The target is an OmpA family protein from Helicobacter saguini.

Target sequence: MQEYIRANADFIKEHNIESVVLQGNTDEVGSDEYNMALGHKRALSVRDALVIYGLPKSMFSTISYGTHNPTCLEHTKECHAKNRRTEIVEKSN

Starting minibinder: SIKEKKELIKHNKKFLKAVEKMLENGENIGPDELDPEKFLPTKSKIIKSKDGKLRIRLEFPENPPINLGIIKESLKEELKEQEEELKEMQ

This is the structural model for those sequences.
């Protein structure tokens, strides 16, 4: 678990990425409001973990999409697992 | 950009109002304290997006209970920081 976070922090440093958006996402199960809150918590948890591994807090923006930005539309366990995600996305400038 | 920051703030303000409404209706779903391991990812994958920019996908095992009171407070703190940053950008 934490191995992945440290590896991601090292990768971000190695590639000189200066700023990112953390996009929190959920599967379709539960209310919209619950899933907005869950996406928010996931994004912040990832941010806080990356900060522990040495990334500056100022490089992060967070947003929750809840259920509204799915990457997989099928109603299967595999598809739900793909949607339960936070994505670290390099900011456009 | 200033535009992107303003839209992020607008989005999060709408979200905060929804959380506050749920709490007023007694809709707090979760324990008084959150188990931090339930909100950490178990998988990581590096993805190249269509525009060539880096995207890292972190996947989570399940949808745990959530304490909306804790979420409200964290969202308020995030909004305060975002509004201060916007003010400094202008």

All structures and changes in binding described here are computed predictions, not measurements.

## Variant 1: His11

What happens when the binder's first helix has histidine 11 changed to asparagine?

Result: Predicted binding is about the same. Both side chains rest against target Ile63, but only histidine hydrogen-bonds to the backbone of target Ser64, so that bond appears dispensable. The starting design remains the parent, the best design so far, on which each new variant is built.

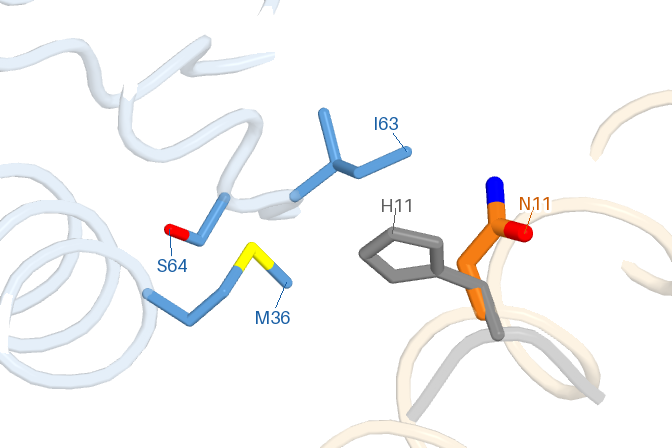
Histidine 11 to asparagine, with the old side chain in gray, the new in orange, and target Met36, Ile63 and Ser64 in blue. Dashes in these pictures mark polar contacts in a single prediction; some don't hold up in repeat predictions, and the text doesn't count them.

## Variant 2: Leu58 and Ile71

What about leucine 58 to lysine in the second strand, with isoleucine 71 to valine in the second helix?

Result: The pair is predicted to impair binding and is dropped. Lys58 hydrogen-bonds to target Asn8 but brings a charge beside the target's nonpolar Val46 and Ile88. The shorter Val71 still touches target Ala37 but loses His40 and Lys41. Either a partly buried charge or the lost packing could be responsible.

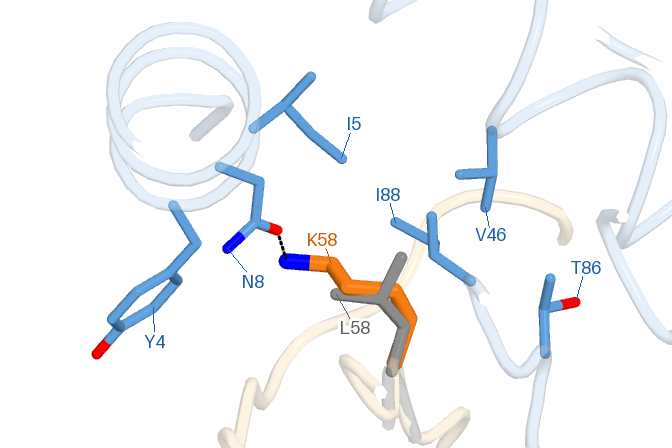
Leucine 58 to lysine, with target Asn8, Val46, Thr86 and Ile88.

## Variant 3: Arg57 and Phe60

How does the binder respond to arginine 57 to glutamate in the second strand, plus phenylalanine 60 to glycine in the following loop?

Result: This variant comes out behind in the prediction, so the parent stays. A salt bridge to target Glu87 becomes a meeting of like charges. Gly60 keeps the backbone pairing with target Arg84 but has no ring to lay against the target's Arg42, Arg84, Arg85 and Thr86. Both replacements plausibly cost something.

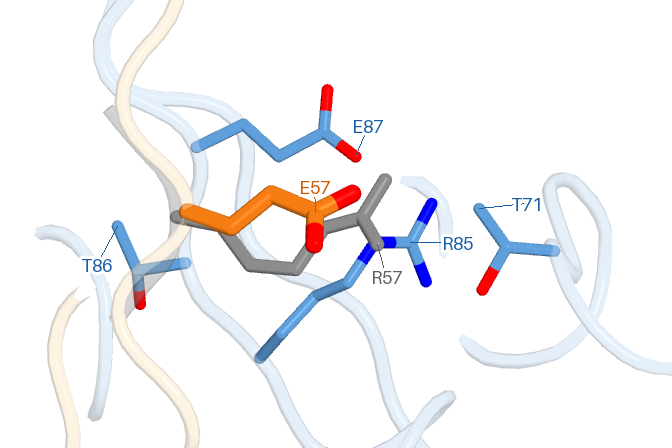
Arginine 57 to glutamate, with target Thr71, Arg85 and Glu87.

## Variant 4: Ile56 and Pro64

What follows from isoleucine 56 to valine in the second strand and proline 64 to isoleucine in the loop?

Result: The predicted effect is neutral, and neither is kept. Val56 loses target Ile12 but holds its backbone pairing with target Ile88. Ile64 gives up target Leu38 while its backbone still bonds to target Tyr34. The surviving backbone bonds may explain the tolerance.

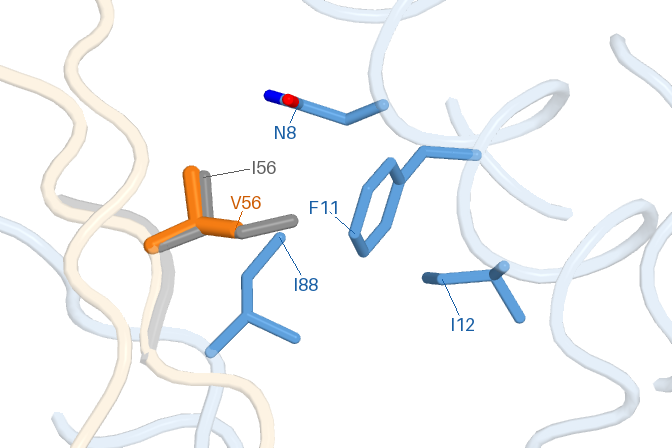
Isoleucine 56 to valine, with target Asn8, Ile12 and Ile88.

## Variant 5: Thr42 and Leu58

Where do threonine 42 to isoleucine, in the first strand, and leucine 58 to glutamine leave the design?

Result: It draws level in the prediction, and the parent stands. Thr42 only grazes target Tyr4, whereas Ile42 bonds to it through the backbone. Gln58 trades packing against target Ile88 for a hydrogen bond to target Thr86. An uncharged polar side chain seems acceptable here, at least in this pair.

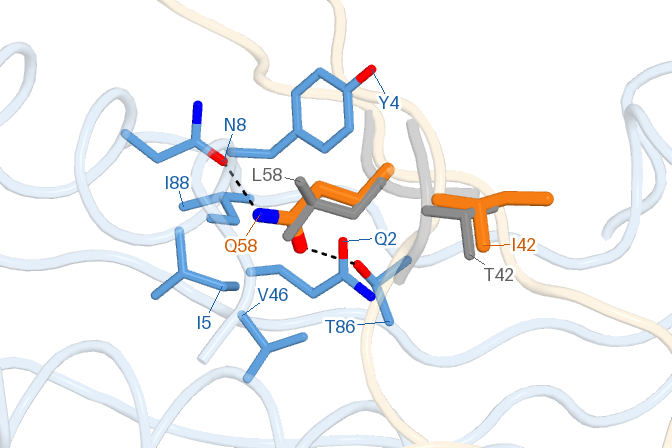
Leucine 58 to glutamine and threonine 42 to isoleucine, with target Tyr4, Val46, Thr86 and Ile88.

## Variant 6: Ser44

What does serine 44 to tryptophan do in the first strand?

Result: Expected affinity hardly moves, so serine stays. The large ring adds contact with target Ala7 but forfeits the hydrogen bond to target Asn8, and binder Leu54 loses its backbone pairing with target Glu90. Gains and losses may cancel.

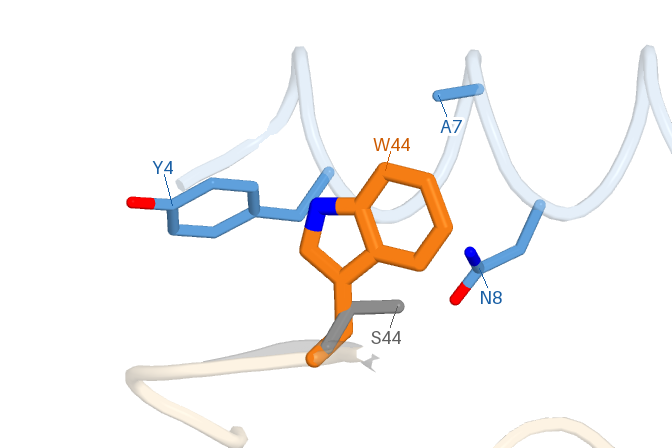
Serine 44 to tryptophan, with target Tyr4, Ala7 and Asn8.

## Variant 7: Ser74 and Glu78

What if the second helix takes both serine 74 to isoleucine and glutamate 78 to isoleucine?

Result: By the model, binding is about as likely as before, and the parent stays. Hydrogen bonds to target His40 and Thr62 disappear, along with a salt bridge to target Arg47. Instead, Ile74 meets target Ala37 and Lys41, and Ile78 meets target His40. Nonpolar packing may compensate, even though the binder's first helix loses contact with target Ile63 and Ser64.

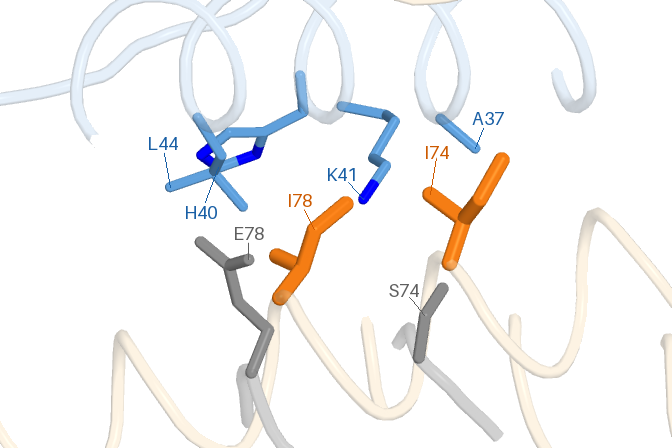
Glutamate 78 and serine 74 to isoleucine, with the old binder overlaid on the new pose beside target Ala37, His40, Lys41 and Leu44.

## Variant 8: Arg55 and Ile56

How do the neighboring strand replacements arginine 55 to histidine and isoleucine 56 to valine fare?

Result: The prediction is essentially unchanged, and neither is adopted. His55 offers target Glu87 a hydrogen bond in place of a salt bridge and no longer bonds to target Gln23. Val56 again loses target Ile12, suggesting that this contact is not essential.

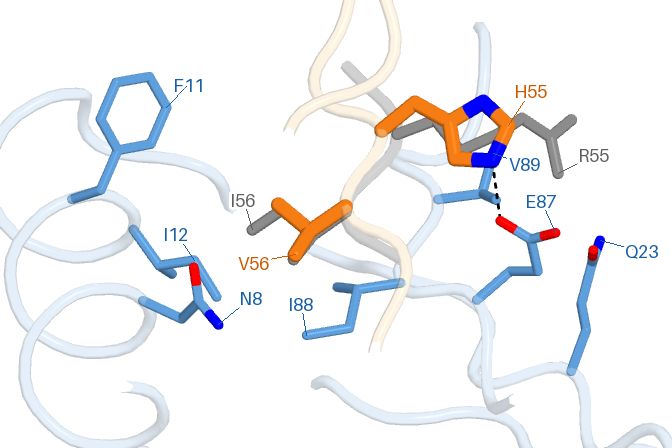
Isoleucine 56 to valine and arginine 55 to histidine, with target Ile12, Gln23, Glu87 and Ile88.

## Variant 9: Leu58

What comes of leucine 58 to tryptophan alone?

Result: Modelled binding holds steady, so leucine remains. Tryptophan keeps target Val46 and Ile88, reaches target Leu22 and Leu50, and hydrogen-bonds to target Asn8. Along the strand, however, binder Lys53 loses target Ser92 and binder Leu54 loses its backbone pairing with target Glu90, perhaps offsetting the fuller packing.

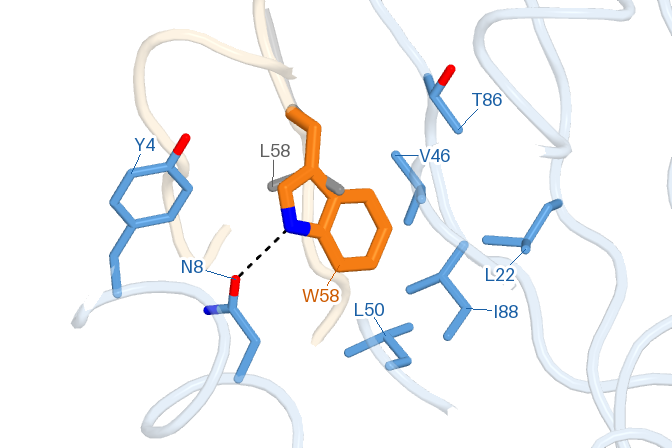
Leucine 58 to tryptophan, with target Asn8, Leu22, Val46, Leu50 and Ile88.

## Variant 10: Asn63 and Glu78

What is the effect of asparagine 63 to histidine in the loop, together with glutamate 78 to glutamine?

Result: The predicted effect is negative, and both are discarded. His63 keeps a hydrogen bond to target Asp27 and gains others to target Asn35 and Val29, but loses the bond to target Arg42. Neutral Gln78 cannot form the salt bridge to target Arg47. Variant 7 tolerates losing that bridge, which casts suspicion on His63 without isolating it.

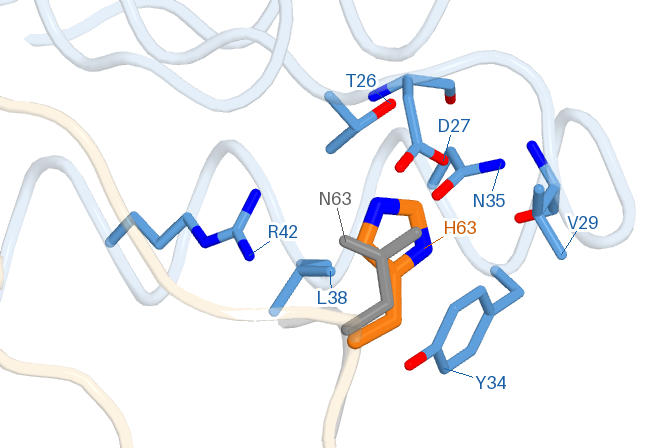
Asparagine 63 to histidine, with target Asp27, Val29, Asn35 and Arg42.

## Variant 11: Phe15 and Phe39

How about phenylalanine 15 to leucine in the first helix, with phenylalanine 39 to tyrosine in a loop?

Result: The variant ties with the parent in the prediction and is set aside. Leu15 loses target Ala37 but still covers Met36 and His40, while Tyr39 preserves the contacts with target Leu38 and Lys41. Both seem to do much the same job as phenylalanine.

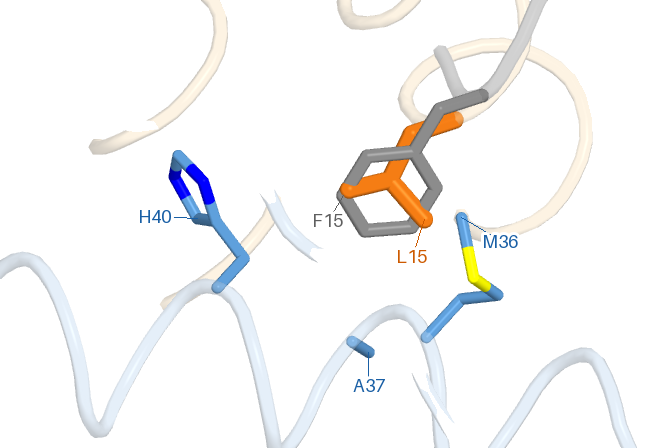
Phenylalanine 15 to leucine, with target Met36, Ala37 and His40.

## Variant 12: Phe15 and Glu62

And if phenylalanine 15 to leucine comes with glutamate 62 to aspartate, in the loop after the second strand?

Result: This pair is predicted to improve binding, and the variant becomes the parent. Leu15 again touches target Met36 and His40, and the shorter Asp62 keeps both the negative charge and the backbone bond to target Arg42. The contacts do not explain the gain. Variant 11 hints that Asp62 matters, but it is never tested alone.

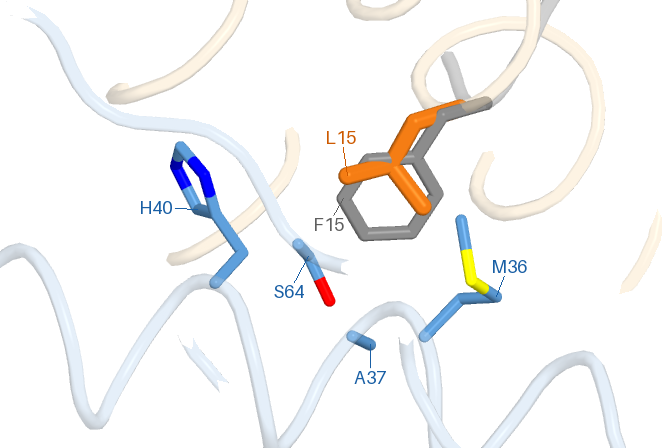
Phenylalanine 15 to leucine, with target Met36, Ala37, His40 and Ser64.

## Variant 13: Ile29

What does isoleucine 29 to proline do in the loop after the first helix?

Result: It is expected to enhance affinity and is carried forward. Neither residue contacts the target steadily in this comparison. Proline restricts the backbone and might hold the loop in a useful shape, though the contacts cannot confirm this.

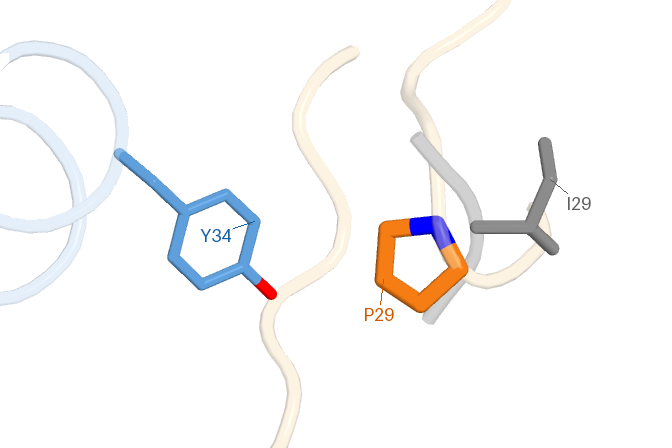
Isoleucine 29 to proline, with target Tyr34.

## Variant 14: Arg57 and Leu75

What happens with arginine 57 to serine and, in the second helix, leucine 75 to serine?

Result: Little changes in predicted binding, and the parent is retained. Ser57 gives up the salt bridge to target Glu87, and Ser75 scarcely reaches target His40. Elsewhere, binder Glu4 gains hydrogen bonds to target Ser92, which may make up the difference.

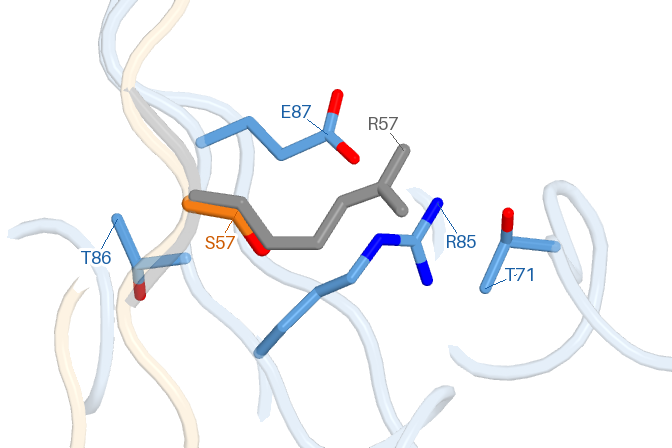
Arginine 57 to serine, with target Arg85, Thr86 and Glu87.

## Variant 15: Phe60 and Pro61

How does the loop take phenylalanine 60 to tyrosine with proline 61 to alanine?

Result: The variant comes out ahead in the prediction and is the new parent. Tyr60 preserves the ring's packing and adds a hydrogen bond to target Thr86, while Ala61 keeps the backbone bond to target Arg84. Binder Ala18, Pro29 and Leu34 also gain contact with target Glu33, Tyr34 and Lys41, respectively. Tyrosine's hydroxyl is an attractive explanation, but a loop freed of proline could contribute too.

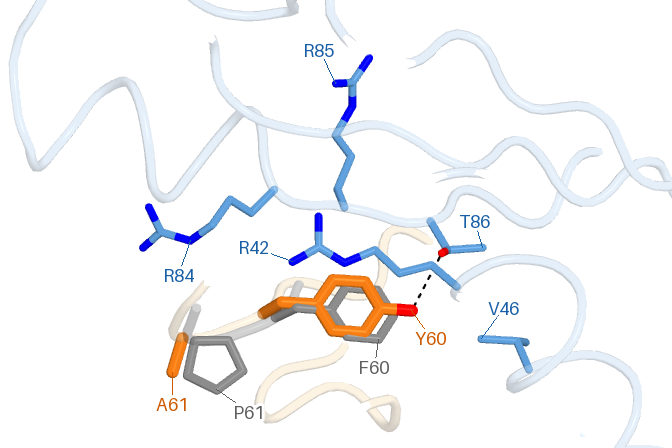
Phenylalanine 60 to tyrosine and proline 61 to alanine, with target Arg42, Arg84, Arg85 and Thr86.

## Variant 16: Leu75

What should we expect from leucine 75 to threonine?

Result: The variant is far less likely to bind, by the model, so leucine stays. Packing against target His40 gives way to a hydrogen bond, and binder His11 and Leu34 lose their respective links to target Ser64 and Lys41. Polarity alone is a weak explanation, since serine is tolerated in variant 14. Threonine branches close to the backbone and may unsettle the helix.

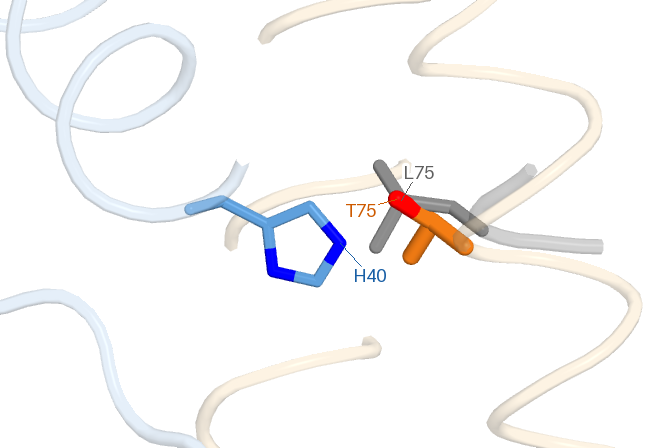
Leucine 75 to threonine, with target His40.

## Variant 17: Lys5

What about lysine 5 to glutamine, early in the first helix?

Result: The replacement is expected to reduce affinity and is not kept. Neither side chain has a lasting target contact. Binder Leu34 loses target Lys41 and binder Phe39 loses target Leu38, but the contacts do not show why.

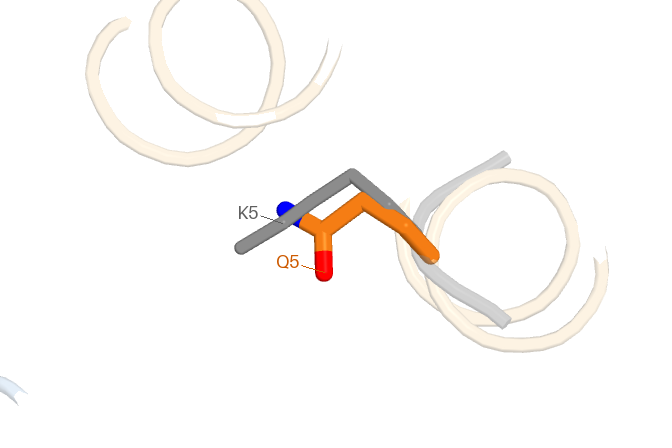
Lysine 5 to glutamine, with no target residue near enough to draw.

## Variant 18: Pro29

How does proline 29 to glutamine compare with the parent?

Result: Its predicted effect is negative, and proline stays. Both residues lie against target Tyr34, but binder Leu34 loses target Lys41. Proline outperforms both isoleucine and glutamine here, which suggests that loop shape is what matters.

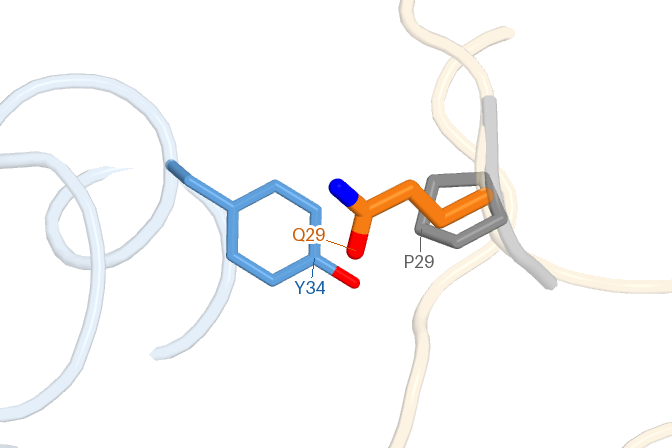
Proline 29 to glutamine, with target Tyr34.

## What the predictions favor

The best design is variant 15, which comes out far ahead of the start in the prediction, with a confidently modelled interface. It carries Leu15, Pro29, Tyr60, Ala61 and Asp62.

Final sequence: SIKEKKELIKHNKKLLKAVEKMLENGENPGPDELDPEKFLPTKSKIIKSKDGKLRIRLEYADNPPINLGIIKESLKEELKEQEEELKEMQ

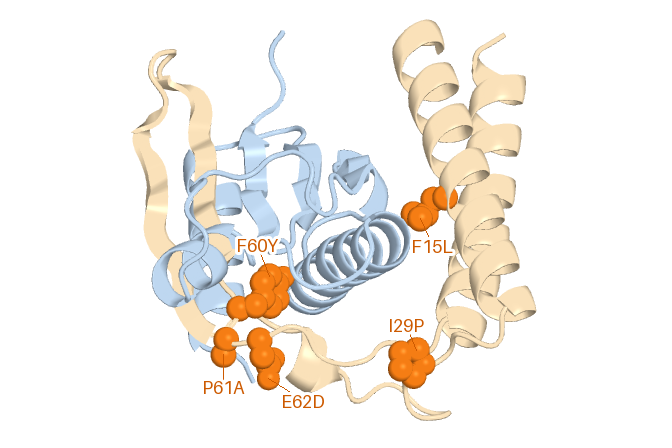
The final complex, with the target in pale blue, the binder in pale orange and side chains that differ from the start as orange spheres.

The predictions favor a binder strand paired with the target's own: Leu54, Ile56 and Leu58 bond through the backbone to target Glu90, Ile88 and Thr86 while covering nonpolar surface. Binder Arg55 and Arg57 complement target Glu87, though each appears replaceable.

In the binder's next loop, the favored combination is aromatic Tyr60, small Ala61, acidic Asp62 and polar Asn63, gathered around target Arg42 and Arg84. Nonpolar binder residues Leu15, Phe39, Ile66, Ile71 and Leu75 cover the target helix from Tyr34 to Lys41. Proline is preferred at binder position 29, and lysine at 5 despite its lack of steady contact.

The predictions argue most strongly against threonine at binder position 75, and also against glutamine at 5 or 29. Lys58 with Val71, Glu57 with Gly60, and His63 with Gln78 are disfavored as pairs. Added bulk at 44 or 58 brings no predicted benefit.